The target is N-(5'-phosphoribosyl)anthranilate isomerase from Bacillota.

Target sequence: MNTRVKFCGLMNQEDVNLCVKAGVHMIGFVVEYPIPVPWNLTTDEARELIKQVPPFVSTCVVTGGSVEKVLDIVNKTVPNVVQLHYKEKLEDITEIVGQLQSKGIKTIKALRIDGNGNCDFEIKDPVEATRELCKTSISAILVDSYTESMPGGTGVMVNLSAFQTIQKESSLPVILAGGLNPTNIVSLIRGVHPFAVDVLTGVEERPGRKDPQKISLFMGSCQLV

Starting minibinder sequence: MDGFSEFAKLIHAAGKEALSEAEGPEEAQWMYDFYANFVRAQDSLTQREKDFLLEALKKLRDQ

Predicted complex (target, then binder):
Amino acid sequence: MNTRVKFCGLMNQEDVNLCVKAGVHMIGFVVEYPIPVPWNLTTDEARELIKQVPPFVSTCVVTGGSVEKVLDIVNKTVPNVVQLHYKEKLEDITEIVGQLQSKGIKTIKALRIDGNGNCDFEIKDPVEATRELCKTSISAILVDSYTESMPGGTGVMVNLSAFQTIQKESSLPVILAGGLNPTNIVSLIRGVHPFAVDVLTGVEERPGRKDPQKISLFMGSCQLV
Amino acid sequence: MDGFSEFAKLIHAAGKEALSEAEGPEEAQWMYDFYANFVRAQDSLTQREKDFLLEALKKLRDQ
């Protein structure tokens, strides 16, 4: 298997165990996200789940907001990776990653792309945004579809042209997210050859609960290519 | 999931999408084998339901 897989929006131990058994590379937990979303956990809830994730599976906290808030969440949850998934300013991203590097915690920045190919970021142009992000010490860029209401779980398909443009410009790994599911993942991987894929709602039976058949089907489908 | 109909739609759509990307008969067989084995592993399906899906998957492979 060449493509790495992240399952996101885990809210309970049963679904964590399901994803681990399926052979996932990274599990994401949404923590104190700035707007109401179904997957949101407290730091205590996320910490208890993260503690149960075995080695060889990376843990990721997905959040957003001020430097102080993000650092507090990271200190309380102790993940391997933090994913910044809101409207963080470049200077705040630089400060967050600068403080987390010495702790061995990696930072991913999500570039949320609308239907016209524009970033939901202080830099609207995806080429310029990518170039500036690559000057920071973040470890990867995640390209995601955009709505005002949900991080990455919209069901709206990512703009593949924008993804390919970002992938071409980036000196960092680029992660494909947005609208992924077992019925489209093979063609998407063949089409853009991403470093990794990230799926949330496309493998759920309902918001906050993973569907065991979709989890297994998604993982197996990724391995076909 | 509400029964066989929802599962069948999922498997057929996933299988069709993947098999449309197959680069030759060897890869088509490998992809078919995955979906067929996935169907066979479903304890909630009757043998008739499994046979129906396996036949549908064979048709997709052989296109």

All structures and binding outcomes described here are computed predictions, not laboratory measurements.

The first step combines two binder edits, E21K and Y35F. E21, in helix 1, lies against target V186 and S187 and hydrogen-bonds through its backbone to target R190. Y35, in helix 2, rests on target L217 and L224 and hydrogen-bonds to S221. Following these edits, the complex shows greatly impaired predicted binding. The variant cannot be placed reliably on the target, and neither edit can be blamed separately. The starting sequence remains the working design.

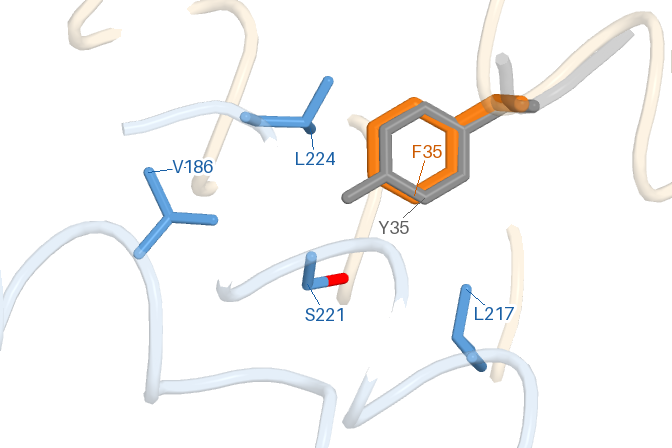
Y35F is shown with target V186, L217, S221 and L224, with the old side chain in gray, the new one in orange and target residues in blue. Dashes in these pictures mark polar contacts in a single prediction; a bond that most other predictions lack is treated as absent in the text.

The second step, E21V, replaces only the glutamate beside target V186 and S187. The binder bearing it is predicted to outperform the working design by a wide margin. Valine keeps the S187 contact and the backbone bond to R190 but leaves V186, while binder E23 settles against R190. A compact, uncharged side chain may suit this target helix better than a long, charged one. E21V is carried forward.

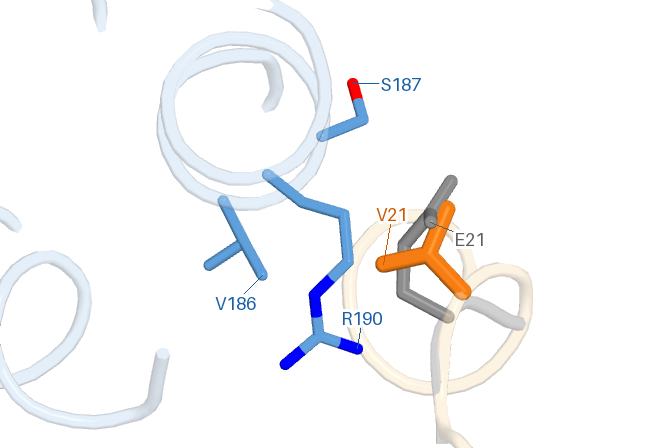
E21V is shown with target V186, S187 and R190.

E27D shortens a helix 2 side chain that forms a salt bridge with target R190. Its predicted effect is that binding gets much weaker. Aspartate keeps the bridge, and binder W30 gains contact with target L224, but binder E23 loses its own bridge to R190. Binder E17 also loses its contact with target N184 and its bond to the S187 backbone. Reaching the arginine with a shorter acid may shift the binder at the expense of neighbouring interactions. E27 is retained.

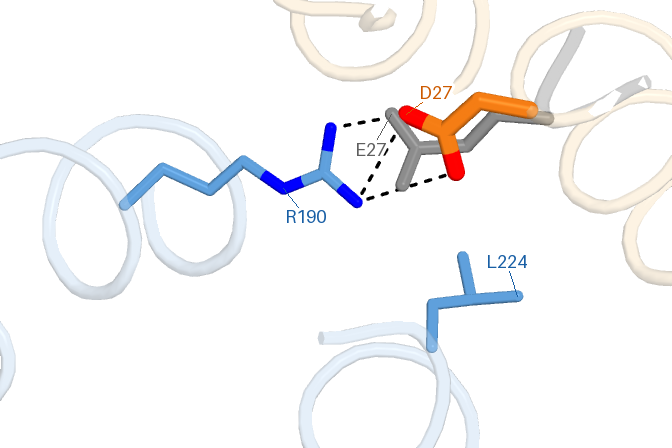
E27D is shown with target R190 and L224.

The next step pairs V21D with F34S. Binder V21 meets target S187 and R190, while F34 covers target L217, G220 and L224. In terms of predicted binding, the variant is severely impaired, and no dependable arrangement of the complex emerges. Both edits trade a nonpolar side chain for a polar one, so either could be responsible. Neither is kept.

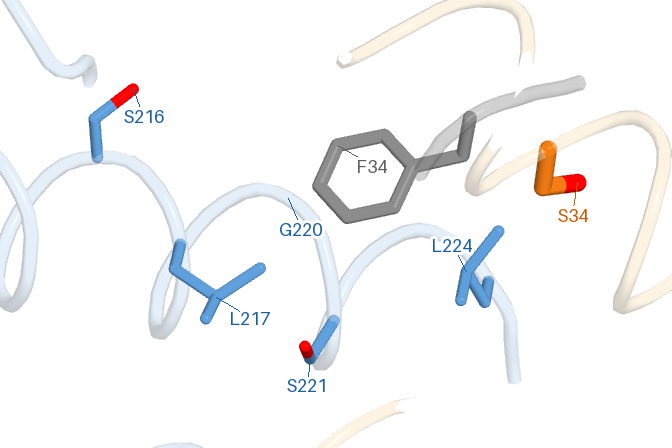
F34S is shown with target L217, G220, S221 and L224.

F34I, made alone, puts a branched aliphatic group in place of the ring over target L217, G220 and L224. With this edit, the binder is expected to end up binding far worse. Its position on the target is too uncertain for contacts to be read, but hydrophobicity alone appears insufficient here. Because glycine has no side chain, G220 may leave a shallow hollow that a flat ring fills better than isoleucine does. F34 stays.

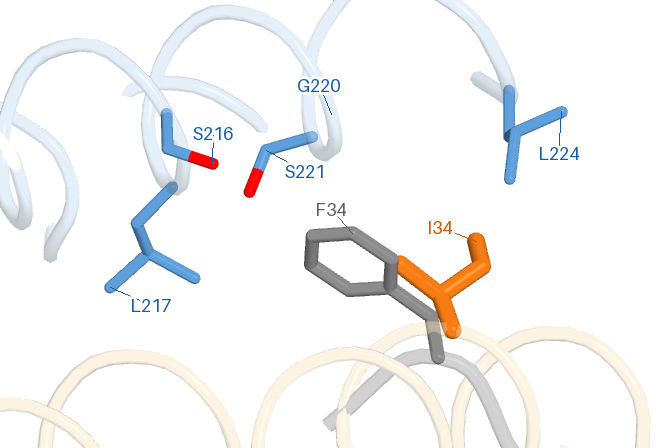
F34I is shown with target L217, G220, S221 and L224.

E23L alters a binder loop residue that lies against target R190 and forms a salt bridge with it. Relative to the working design, the variant is predicted to bind far worse. No trustworthy pose is obtained. Leucine cannot pair with the arginine and may also suit the loop less well than a polar residue does. The edit is dropped.

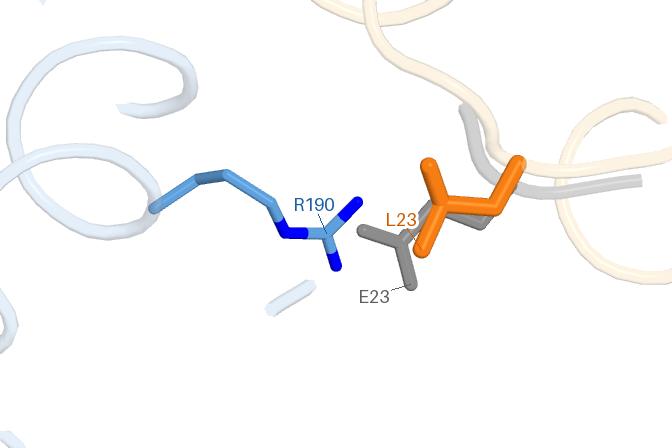
E23L is shown with target R190, the variant being laid onto the earlier design's pose.

D2L changes a residue near the binder's N-terminus that has no persistent contact with the target. Following this edit, the complex shows improved predicted binding. L2 hydrogen-bonds to target Q213 through its backbone, an interaction that does not call for leucine in particular. The benefit may come instead from removing a negative charge near target D211. D2L joins E21V in the working design.

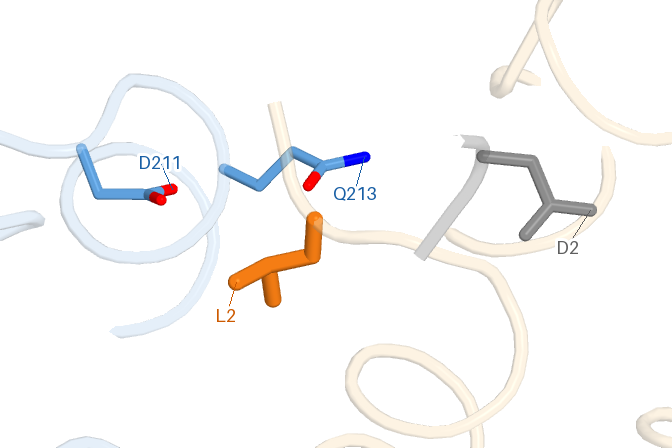
D2L is shown with target D211 and Q213, the old binder being laid onto the new pose.

Y35V replaces the tyrosine that spans target L217 and L224 and hydrogen-bonds to S221. The binder bearing it is computed to underperform the working design substantially. V35 makes no lasting target contact. Although binder F34 now touches S221, binder L2 loses its bond to Q213, I11 leaves L217, and E23 no longer packs against R190. Valine is probably too short to replace the ring, and it has no hydroxyl to offer. Y35 is retained.

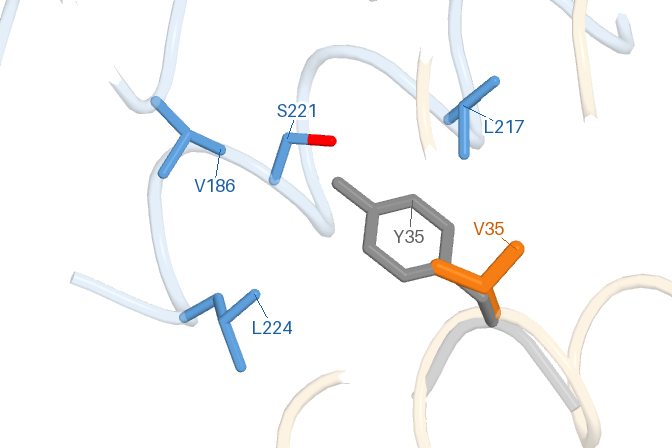
Y35V is shown with target V186, L217, S221 and L224.

E17D and M31F are then made together. Binder E17 touches target T183 and S187 and hydrogen-bonds to the latter, while M31 only grazes target V186, L224 and V225. The expected effect is that binding gets stronger. D17 keeps the glutamate's contacts, adds N184, and hydrogen-bonds to the backbone of V186 and S187, while F31 sits against L224 and V225. Binder M1 and A14 lose their packing against target Q213 and T183, respectively, and binder E23 loses its salt bridge to R190. Aspartate is well suited to the exposed backbone amides at the start of a helix, and phenylalanine may cover the nonpolar patch more fully, but their contributions cannot be separated. Both are carried forward.

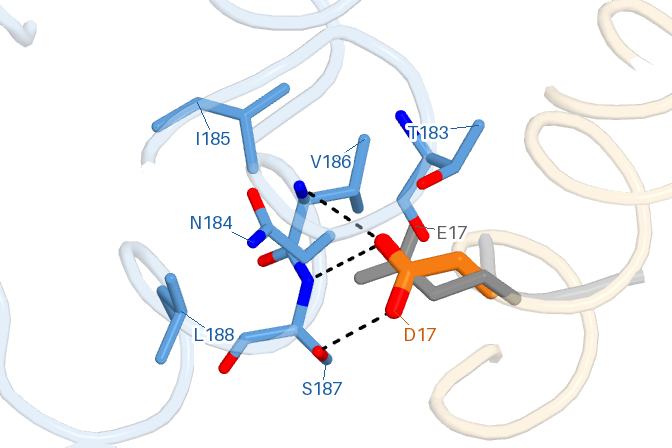
E17D is shown with target T183, N184, V186 and S187.

M1N replaces the binder's first residue, which brushes target E205 and Q213. In predicted binding, this variant is essentially unchanged. N1 rests against Q213, and the bridge between binder E23 and target R190 returns, with no evident net benefit. A chain end may be too mobile to contribute much. The working design keeps M1.

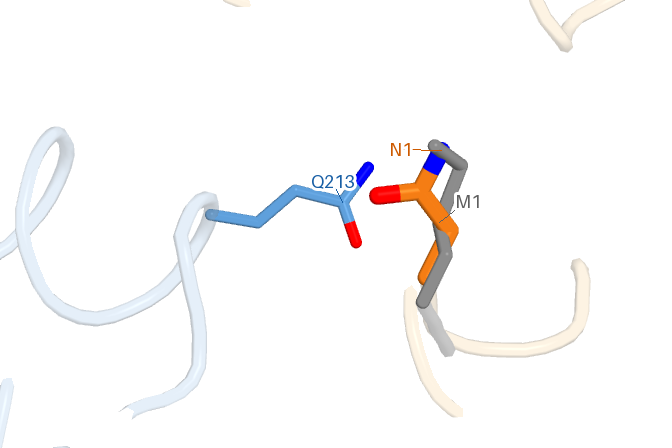
M1N is shown with target Q213.

F38S removes a helix 2 ring that contacts target Q213, S216 and L217. With this edit, the modelled binder ends up binding about as well as before. Serine only skims L217, while binder L2 gains contact with Q213. That gain may compensate, or the ring may contribute less than its contacts suggest. The edit is not adopted.

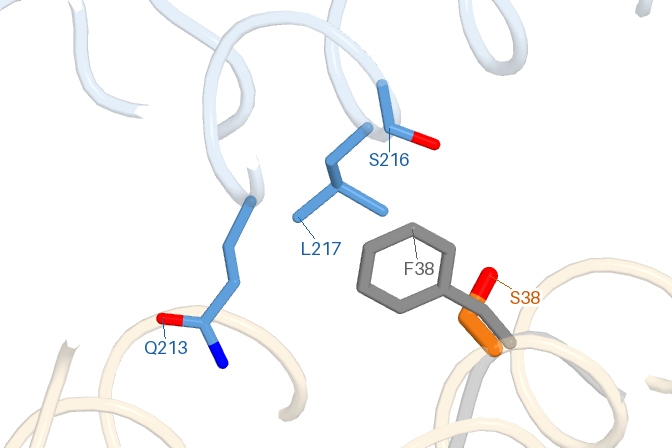
F38S is shown with target Q213, S216 and L217.

Another step combines E23M with F38T. Binder E23 now makes only glancing contact with target R190, and F38 still lies across target Q213, S216 and L217. Relative to the working design, the variant is expected to bind far worse, and its placement on the target is unresolved. The tolerance of serine at position 38 and the earlier result for E23L cast suspicion on E23M, although an effect of the branched threonine on the helix cannot be excluded. Both edits are discarded.

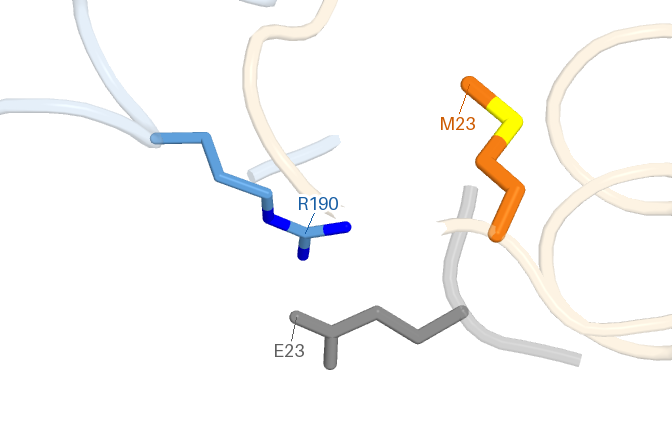
E23M is shown with target R190, the variant being laid onto the earlier design's pose.

W30M exchanges a helix 2 tryptophan that leans on target L224. Following this edit, the complex shows little change in predicted binding. Methionine scarcely reaches L224, which suggests that the tryptophan's contact is dispensable, perhaps because binder F31, F34 and Y35 already surround that leucine. W30 remains in the working design.

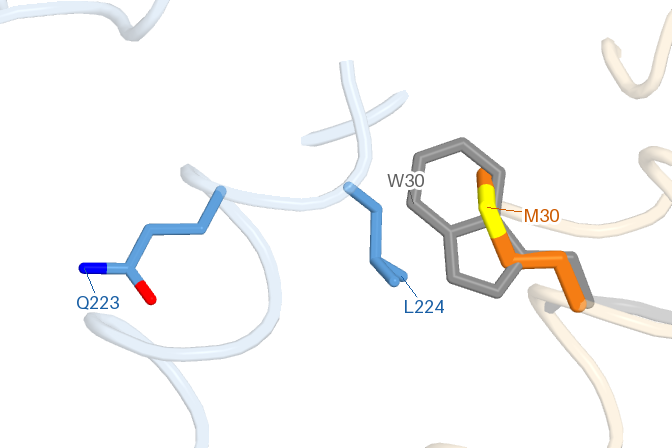
W30M is shown with target Q223 and L224.

L2F and E27H are introduced together. Binder L2 touches target K214 and bonds through its backbone to Q213, while E27 forms a salt bridge with target R190. The binder bearing both is predicted to underperform the working design. F2 makes only marginal contact with target D211, as does H27 with R190. Binder E23 regains its bridge to R190, but binder V21 loses its backbone bond to that arginine, and F31 leaves target V225. Loss of the E27 charge pair is a plausible cause, though L2F may contribute. Neither edit is kept.

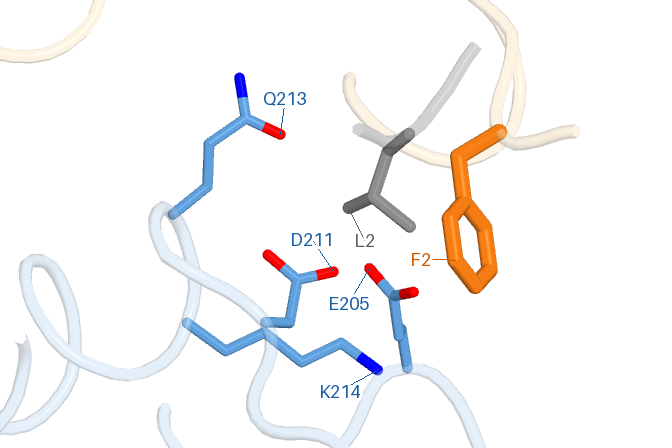
L2F is shown with target E205, D211, Q213 and K214.

L2N puts a neutral, polar residue in place of the leucine beside target Q213 and K214. The computed effect is that binding gets neither appreciably stronger nor weaker. N2 has no sustained target contact, which supports the inference that D2L helps by removing aspartate more than by adding interactions. The working design keeps L2.

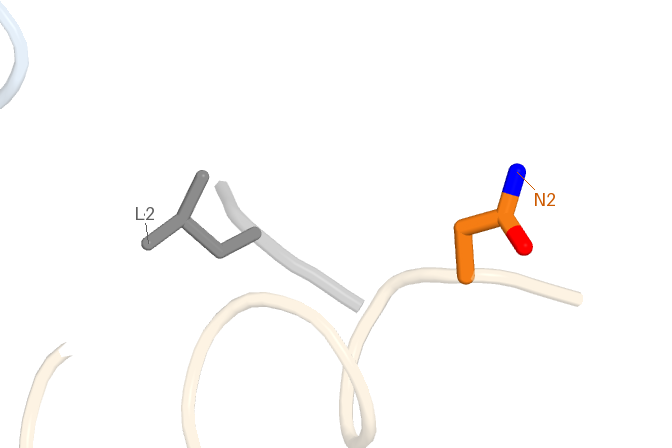
L2N is shown with the old binder laid onto the new pose and no target residue near enough to draw.

F7N replaces a helix 1 ring that rests on target Q213. In modelled binding, the variant is about unchanged. N7 hardly meets Q213, and the surrounding contacts shift. Binder L10 gains target K214 and binder A14 gains target P182 and L217, while binder I11 and F34 lose L217 and F38 loses Q213. These gains and losses may roughly cancel. F7 stays.

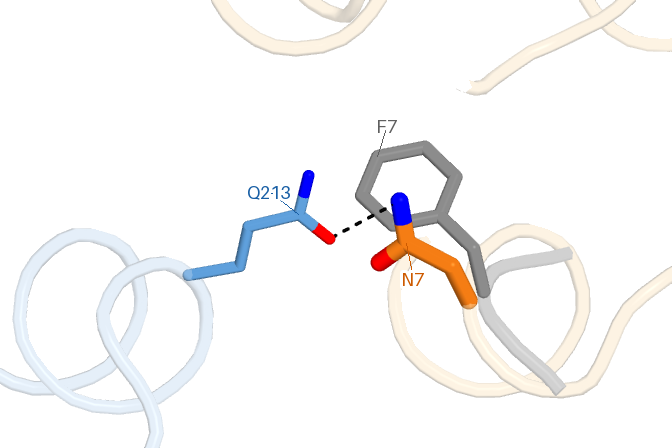
F7N is shown with target Q213.

F7H substitutes a smaller, polar ring for the same phenylalanine against target Q213. With this edit, the binder is predicted to end up binding worse. Histidine both touches Q213 and hydrogen-bonds to it, and the surrounding contacts shift as they do with F7N. The contacts therefore do not explain the difference between the two variants. The edit is not adopted.

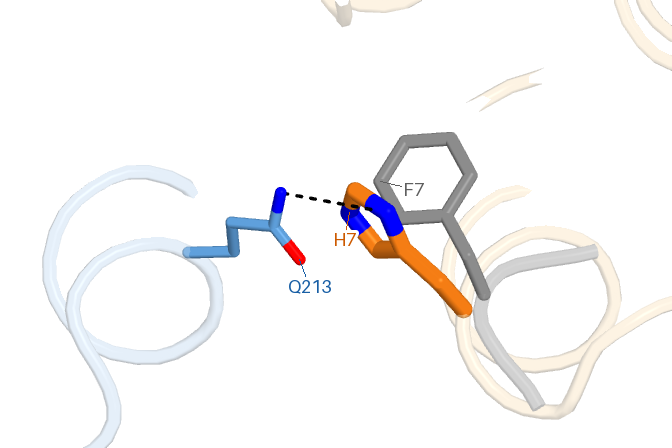
F7H is shown with target Q213.

The best design of the series carries D2L, E17D, E21V and M31F. It is predicted to bind far better than the starting design, and its interface is modelled with confidence.

Final minibinder sequence: MLGFSEFAKLIHAAGKDALSVAEGPEEAQWFYDFYANFVRAQDSLTQREKDFLLEALKKLRDQ

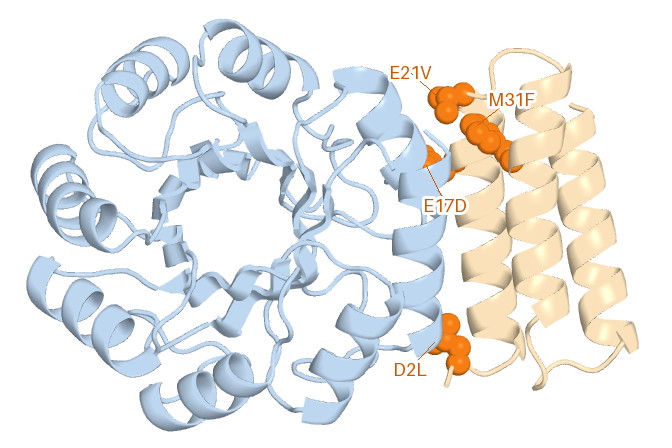
The final complex is shown with the target in pale blue, the binder in pale orange and the side chains that differ from the start as orange spheres.

The predictions favor a binder that engages two neighbouring surfaces of this target. Against the largely nonpolar surface of target L217, G220, L224 and V225, they favor aromatic side chains on binder helix 2, above all F34 and Y35, with the tyrosine also bonding to target S221. Along the more polar stretch from target T183 to R190, they favor a compact, uncharged valine at binder position 21 and glutamates at 23 and 27 near the arginine, although the E23 salt bridge itself comes and goes. Binder D17, which bonds to the target backbone, and F31, which extends the nonpolar contact, are supported as a pair.

Binder positions 1, 30 and 38 each tolerate the smaller residue tried alone, and positions 2 and 7 tolerate asparagine. The predictions argue against an acid at position 2, histidine at 7, a nonpolar residue at 23, a shortened acid at 27, and branched aliphatic replacements for the rings at 34 and 35.